Client: The target is a DUF1232 domain-containing protein from a Synergistaceae bacterium.

Target sequence: MPDLDETQQKKLEKKFQVDMKKVSKSDVEKVLEKAEPVLKKLRSSTVEKVMVMAKQATLVFEMLKSWWKGEIDLPWKTVAAMTVSLLYLASPIDLLPDFFPLAGYFDDVFIVAVALELVQDELREFAEKKGLDLKEYGL

Starting minibinder: DEQEALLIELFAILFEFFMLLLRDSNAPSFLRRLDRIAREASRVFKRALKAFKDKEMRRGIRRAERRFNRSARRARRNYLRRQAQ

The two are predicted to dock like this:
């Protein structure tokens, strides 16, 4: 049961579904190029919550990059969700300090969370293969 | 830059809030974790409003704060209803 305003949540869930369907291979390439400087910025934080978020986002980036290189296989739905998560993470943070905390800020974070929840099993599996501590990564 | 760091911290707190709602909506610790997140969010919103002078930026921060507070209250109410069933 959604704990958010039901109308707003349905609107955001529709937006997520639309964005998932629009993802193309060229969008994956673009997000891999644009996300790296944002992730570097997040990893420089000393705030624990930011560091944990940065670790998950970096893991998504590494998985997507590995898929792009042909090193691993992933379902297209997983690739699309990972792309959407990085796109919505990178867009508002990339615009700092010019970021406008308008009505979209709250919504952008929700979309990142939904996208990351969709791929949690794949993230855990990838992290386990790399010998990473799941607890440290918030998995 | 303090302003940038505060916006990033706010992003991370909202992310934690949504992950709580999506993953652990029925966890015994739900109310404790929700209360902690709400306190941290309140602290960061206060710091952000002090750090930003731009009128448009301040309006956006206040809007995000109101949306978070409404969402947190709804989440609490819904949890209590689920526990009463």
């Amino acid at each position: 049961m959604p704990d958010l305003d039901e109308t707003q949540q349905k609107k955001l869930e529709k937006k997520f579904q639309v964005d998932m369907k629009k993802v193309s291979k060229s969008d994956v390439e673009k997000v891999l190029e644009k996300a790296e400087p944002v992730l570097k910025k997040l990893r420089s934080s000393t705030v624990e919550k930011v560091m944990v978020m940065a670790k998950q986002a970096t893991l998504v980036f590494e998985m997507l990059k590995s898929w792009w290189k042909g090193e691993i296989d992933l379902p297209w739905k997983t690739v699309a969700a990972m792309t959407v998560s990085l796109l919505y993470l990178a867009s508002p943070i990339d615009l700092l300090p010019d970021f406008f905390p308008l009505a979209g800020y709250f919504d952008d974070v929700f979309i990142v969370a939904v996208a990351l929840e969709l791929v949690q099993d794949e993230l855990r599996e990838f992290a386990e293969k790399k010998g990473l501590d799941l607890k440290e990564y918030g998995l | 830059d303090e302003q940038e760091a505060l916006l990033i911290e706010l992003f991370a707190i909202l992310f934690e809030f949504f992950m709580l709602l999506l993953r652990d909506s029925n966890a015994p610790s739900f109310l404790r974790r929700l209360d902690r997140i709400a306190r941290e969010a309140s602290r960061v919103f206060k710091r952000a409003l002090k750090a930003f002078k731009d009128k448009e930026m301040r309006r956006g921060i206040r809007r995000a704060e109101r949306r978070f507070n409404r969402s947190a209250r709804r989440a609490r109410r819904n949890y209590l209803r689920r526990q009463a069933q």

Consultant: All the structures and effects here are predictions from a model, and none has been checked by experiment.

Client: The first step changes the binder's isoleucine 8 to methionine and leucine 22 to tyrosine, both in helix 1. What happens?

Consultant: Predicted binding is reduced. Met8 still lies against target Lys41 and Leu42 but loses Val50. Tyr22 keeps target Ala113, Val114 and Glu117 and adds Phe110. Losing the nonpolar Val50 contact may matter, but the two effects cannot be separated. The starting design remains the parent sequence, the one each step builds on.

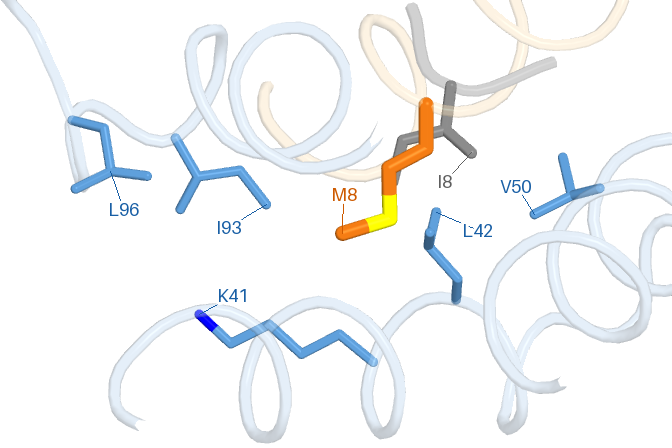
Isoleucine 8 to methionine near target Lys41, Leu42 and Val50, with the old side chain gray, the new one orange and target residues blue. In every panel, a dashed line is a polar contact in that particular model; the text goes by what most predictions agree on, which may be fewer bonds.

Client: What about leucine 7 to methionine, leucine 10 to phenylalanine and glutamate 40 to lysine?

Consultant: Predicted binding is sharply reduced, and the binder cannot be placed reliably. In the parent sequence, Leu7 touches target Leu96, Leu10 rests against target Tyr105, and Glu40 in helix 2 forms a salt bridge with target Lys49. Lysine there would swap attraction for repulsion, a plausible cause, though either leucine mutation could contribute.

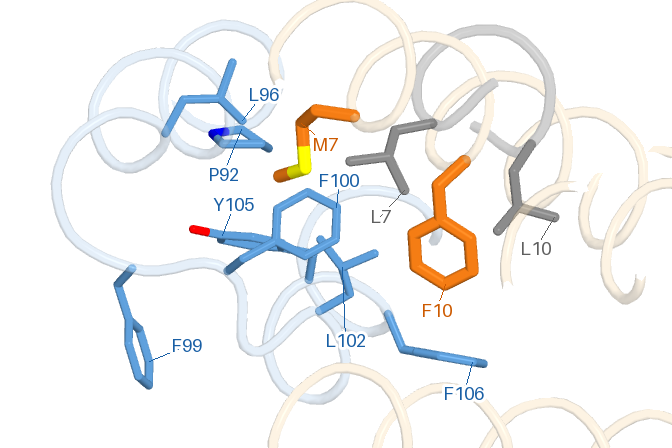
Leucine 7 to methionine and leucine 10 to phenylalanine, near target Leu96 and Tyr105.

Client: And arginine 67 to glutamine, in helix 3?

Consultant: This improves predicted binding and is carried forward. Arg67 has a salt bridge to target Asp107 and a hydrogen bond to the backbone of target Ala103. Gln67 gives up both but stays against target Phe106, which binder Phe68 now also reaches. Perhaps the shorter, neutral side chain lets the helix settle better around that ring.

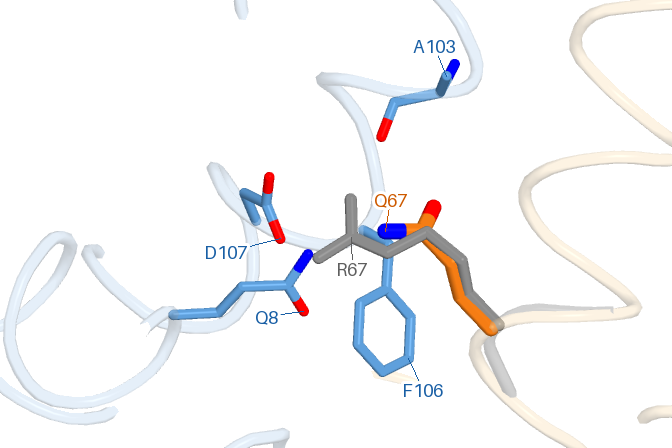
Arginine 67 to glutamine beside target Ala103, Phe106 and Asp107.

Client: How do leucine 7 to alanine, glutamate 16 to isoleucine and leucine 22 to asparagine fare?

Consultant: Predicted binding is greatly reduced, with no dependable model of the complex. Ala7 shortens a hydrophobic side chain, Ile16 cannot make Glu16's salt bridge to target Lys49, and Asn22 puts a polar group where leucine covers target Ala113 and Val114. Any of these could be costly.

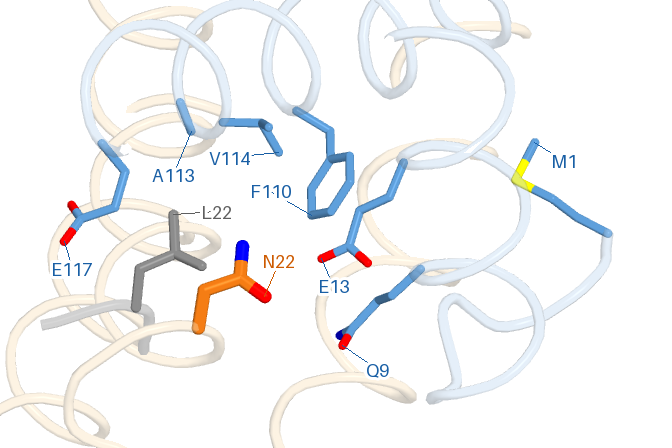
Leucine 22 to asparagine near target Ala113, Val114 and Glu117.

Client: What does arginine 74 to serine do?

Consultant: It leaves predicted binding essentially unchanged, so the parent sequence stays. Arg74, in helix 3, leans on Asp3 and Leu4 in the target's N-terminal loop, whereas Ser74 hydrogen bonds to the Asp3 backbone. A long, positive side chain seems dispensable here.

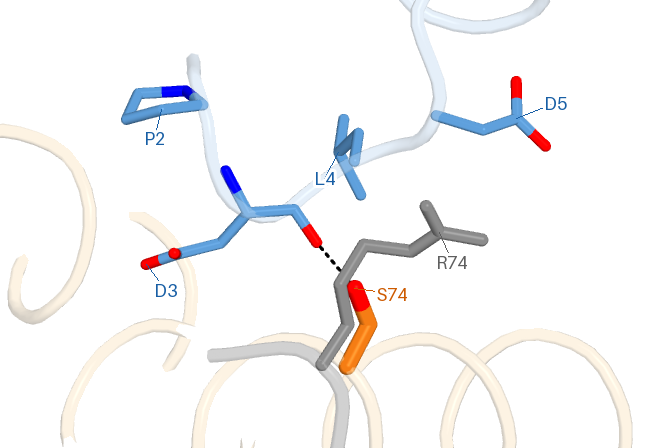
Arginine 74 to serine beside target Asp3 and Leu4.

Client: Suppose arginine 74 to serine comes with glutamate 4 to glutamine and isoleucine 61 to leucine.

Consultant: Predicted binding is again about the same, and none is kept. Gln4 trades a salt bridge with target Lys41 for a hydrogen bond and adds another to the backbone of target Ile93, which may compensate. Leu61 loses a faint contact with target Leu102, and Ser74 behaves as before.

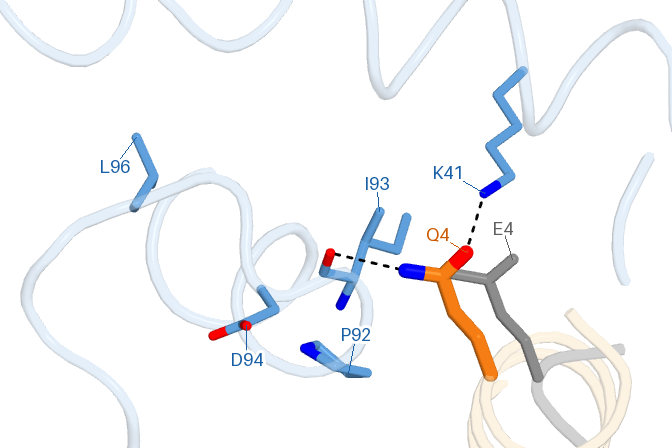
Glutamate 4 to glutamine near target Lys41 and Ile93.

Client: Next come arginine 23 to isoleucine, arginine 63 to glutamate and glutamine 67 to methionine.

Consultant: Together they reduce predicted binding severely, leaving the binder's position uncertain. Arg23 in helix 1 makes a salt bridge with target Glu117 and hydrogen bonds to target Gln120 and the Gly138 backbone, which isoleucine's side chain cannot do. That makes it a suspect, but the residues facing target Ala103 and Phe106, at binder positions 63 and 67, change too.

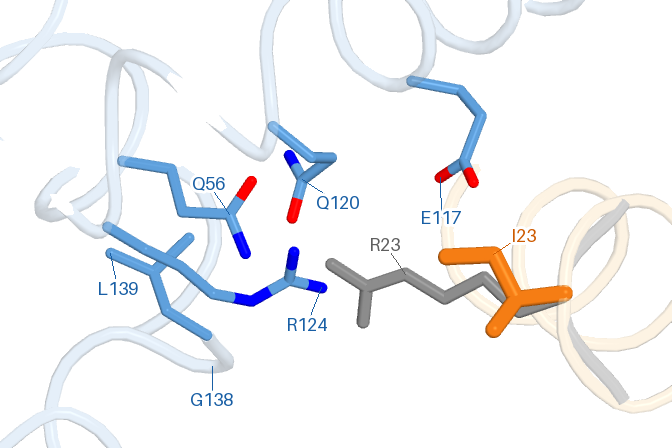
Arginine 23 to isoleucine, with the variant laid onto the earlier design's pose, near target Glu117, Gln120 and Gly138.

Client: What about leucine 22 to isoleucine alone?

Consultant: There is no real change in predicted binding, and leucine stays. Ile22 holds on to target Ala113 and Glu117 while letting go of Met1 and Val114. A similarly sized hydrophobic residue apparently suffices.

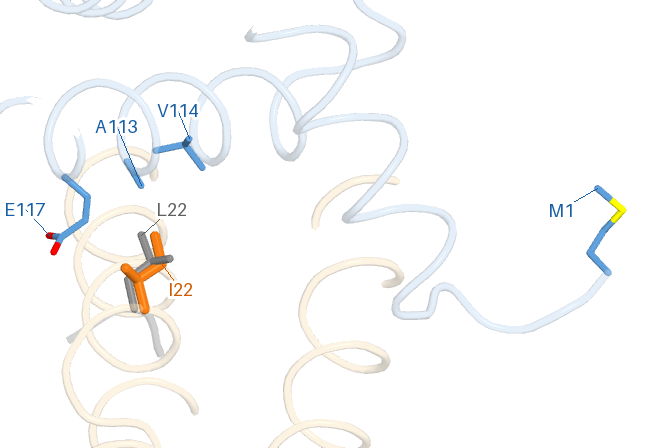
Leucine 22 to isoleucine near target Met1, Ala113, Val114 and Glu117.

Client: And glutamine 67 to valine?

Consultant: Predicted binding is reduced by a wide margin. Valine still touches target Phe106. Elsewhere, binder Phe11 loses target Val112, while binder Leu7 and Met57 gain target Phe100. These shifts do not readily explain so large a drop, though valine's branching close to the backbone may suit this helix poorly.

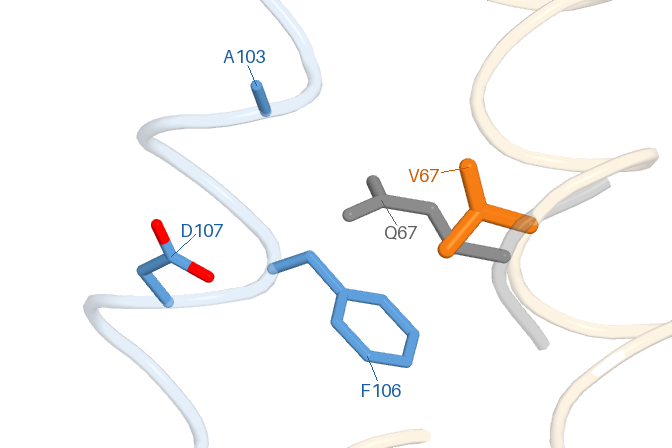
Glutamine 67 to valine beside target Phe106.

Client: What follows from phenylalanine 15 to histidine, arginine 63 to lysine and arginine 74 to alanine?

Consultant: The combination reduces predicted binding. Phe15, in helix 1, fills a hydrophobic patch of target Met53, Val112, Ala113 and Leu116, and the smaller, more polar histidine loses Val112 and Leu116. Lys63 only grazes target Ala103, and Ala74 hardly reaches the N-terminal loop. Poorer filling of the patch is a likely cause, though it is not isolated.

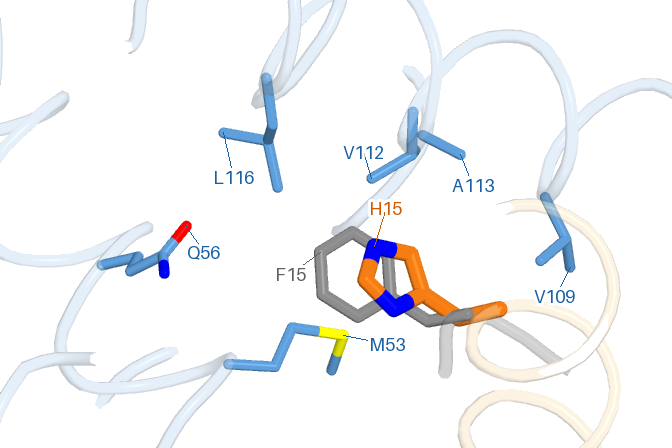
Phenylalanine 15 to histidine among target Met53, Val112, Ala113 and Leu116.

Client: How about isoleucine 13 to threonine?

Consultant: Predicted binding holds steady, and the mutation is not adopted. Either side chain lies along target Lys49, so this helix 1 position seems to tolerate something smaller and more polar.

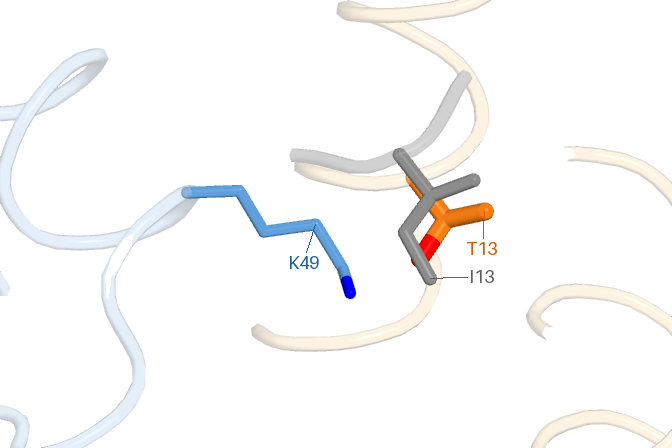
Isoleucine 13 to threonine beside target Lys49.

Client: Then methionine 57 to glutamine with serine 71 to alanine, both in helix 3?

Consultant: Predicted binding is improved, and both enter the parent sequence. Met57 only brushes target Leu102, whereas Gln57 sits against it and hydrogen bonds to the backbone of target Phe100. Ala71, like the serine, lightly touches target Leu4 and Phe106. An amide suits exposed loop backbone and alanine favors a helix, so either could help.

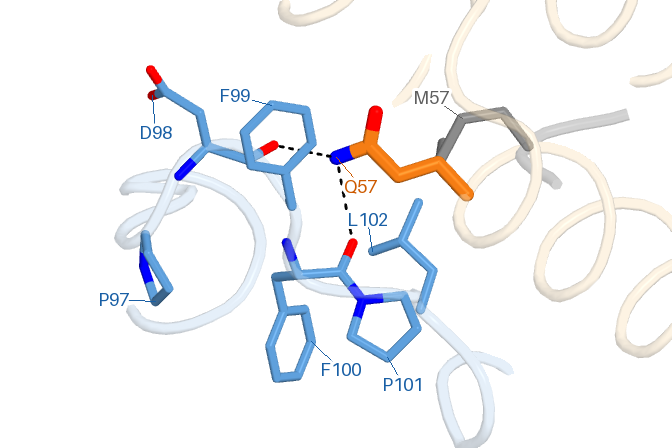
Methionine 57 to glutamine near target Phe100 and Leu102.

Client: What if leucine 22 to isoleucine is paired with arginine 74 to threonine?

Consultant: Predicted binding is effectively unchanged, so neither is retained. Ile22 keeps target Pro2 and Ala113 and adds Glu117, while Thr74 shifts from target Asp3 and Leu4 to Leu4 and Asp5. Both positions again appear to allow some variation.

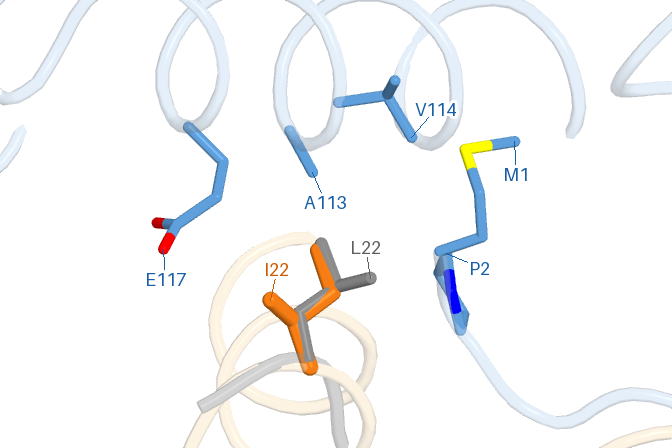
Leucine 22 to isoleucine near target Pro2, Ala113 and Glu117.

Client: What about aspartate 1 to serine, phenylalanine 15 to tyrosine and alanine 64 to valine?

Consultant: These improve predicted binding, and all three are carried forward. Tyr15 preserves phenylalanine's hydrophobic contacts and adds a hydrogen bond to target Gln56. Ser1, at the binder's tip, skims target Pro97, and Val64 in helix 3 skims target Leu102 and Tyr105. Tyrosine offers the clearest explanation, but cannot be credited alone. Binder Gln57 loses its backbone hydrogen bond, so that bond seems inessential.

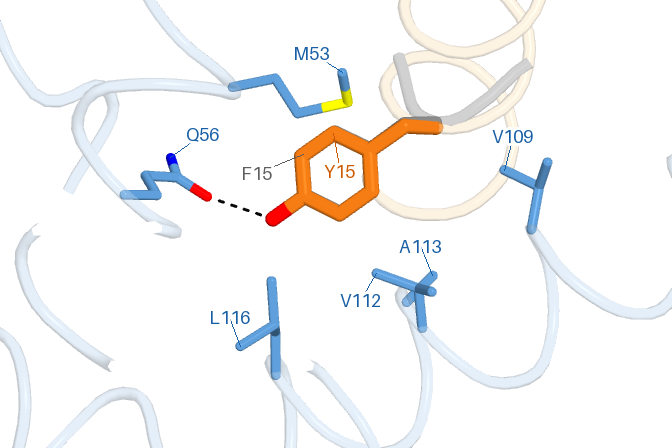
Phenylalanine 15 to tyrosine near target Met53, Gln56, Val112 and Leu116.

Client: And leucine 14 to arginine with glutamate 56 to isoleucine?

Consultant: Predicted binding is drastically reduced, and no trustworthy binding arrangement emerges. Leu14, in helix 1, nestles among target Tyr105, Phe106 and Val109, while Glu56 in helix 3 is only marginally in contact with target Phe100 and Pro101. Forcing a charge into that hydrophobic site is the likelier cause, although Ile56 may contribute.

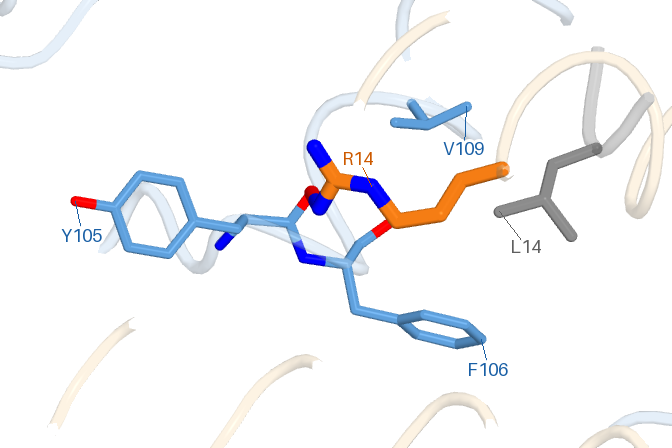
Leucine 14 to arginine among target Tyr105, Phe106 and Val109.

Client: What does leucine 14 to methionine do?

Consultant: Predicted binding stays about level, and Leu14 remains. Methionine meets the same target residues, Tyr105, Phe106 and Val109, suggesting that the site needs nonpolar bulk more than leucine's exact shape.

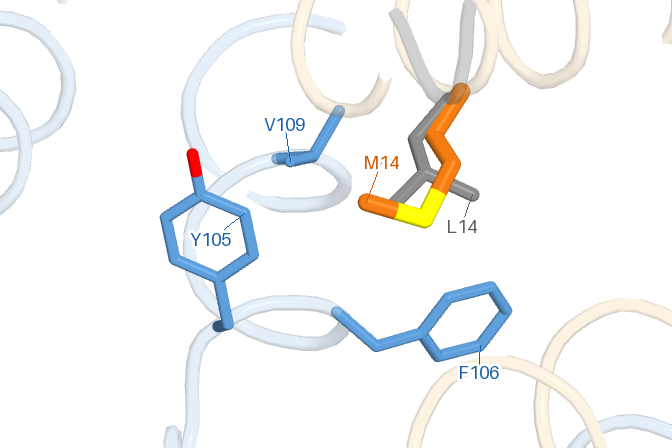
Leucine 14 to methionine among target Tyr105, Phe106 and Val109.

Client: How does glutamate 40 to glutamine turn out?

Consultant: It reduces predicted binding. Gln40 still touches target Lys49, but a neutral hydrogen bond replaces the salt bridge. Binder Phe11 also loses target Ile93, and binder Phe18 loses target Leu4. Since the side chains are nearly the same size, the negative charge probably matters.

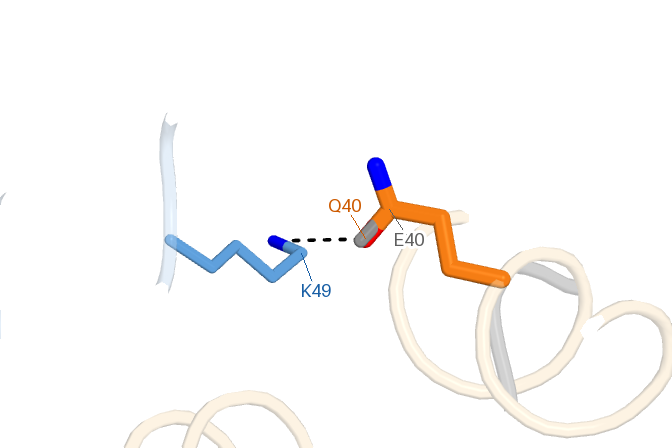
Glutamate 40 to glutamine beside target Lys49.

Client: And phenylalanine 18 to methionine with glutamine 67 to valine?

Consultant: Predicted binding is heavily reduced. Met18, in helix 1, keeps target Phe106, Phe110 and Ala113 but misses Leu4 and Val109, which the ring reaches. Val67 still touches target Phe106. Because that valine causes a large predicted drop by itself, the cost of Met18 is unclear.

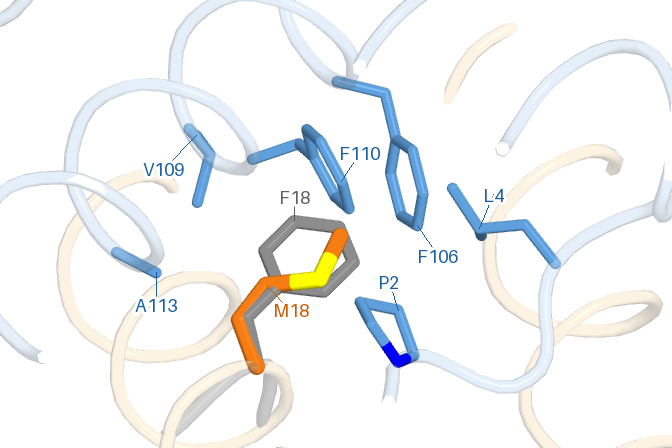
Phenylalanine 18 to methionine near target Leu4, Phe106, Val109, Phe110 and Ala113.

Client: Which design comes out best overall?

Consultant: The parent sequence carrying Ser1, Tyr15, Gln57, Val64, Gln67 and Ala71. Its predicted binding is greatly improved over the start, and its interface is modelled with confidence.

Final sequence: SEQEALLIELFAILYEFFMLLLRDSNAPSFLRRLDRIAREASRVFKRALKAFKDKEQRRGIRRVERQFNRAARRARRNYLRRQAQ

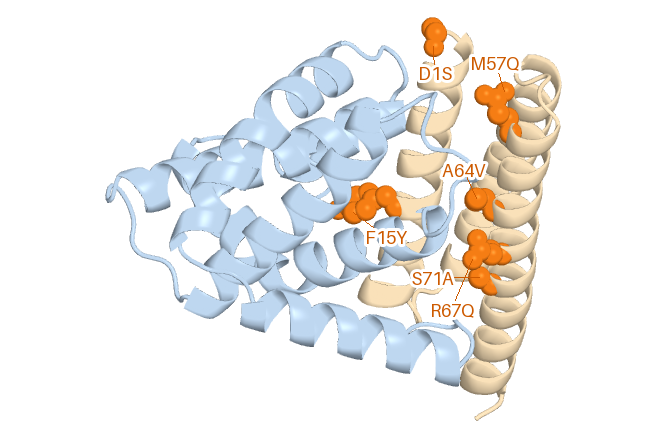
The whole final complex, with the target pale blue, the binder pale orange and side chains that differ from the start as orange spheres.

Client: So what does this target want from a binder?

Consultant: The predictions favor a hydrophobic face on helix 1. Binder Leu7, Ile8, Phe11, Leu14, Tyr15, Phe18 and Leu22 cover a surface that includes target Val50, Met53, Leu96, Tyr105, Phe106, Val109 and Ala113, although Phe11 is never varied. Position 14 accepts leucine or methionine, and position 22 leucine or isoleucine. Position 15 appears to suit a large aromatic ring, with tyrosine also reaching target Gln56.

Around that face, they favor a negative charge at binder position 40 for target Lys49, and glutamine over arginine or valine at 67, beside target Phe106. Binder Glu16 and Arg23, paired with target Lys49 and Glu117, look worth keeping, though they change only alongside other mutations. Positions 13 and 74 tolerate small polar residues.

The clearest things to avoid are valine at 67 and loss of the charge at 40. The combined mutations also argue, less directly, against charged or small polar side chains in the hydrophobic face.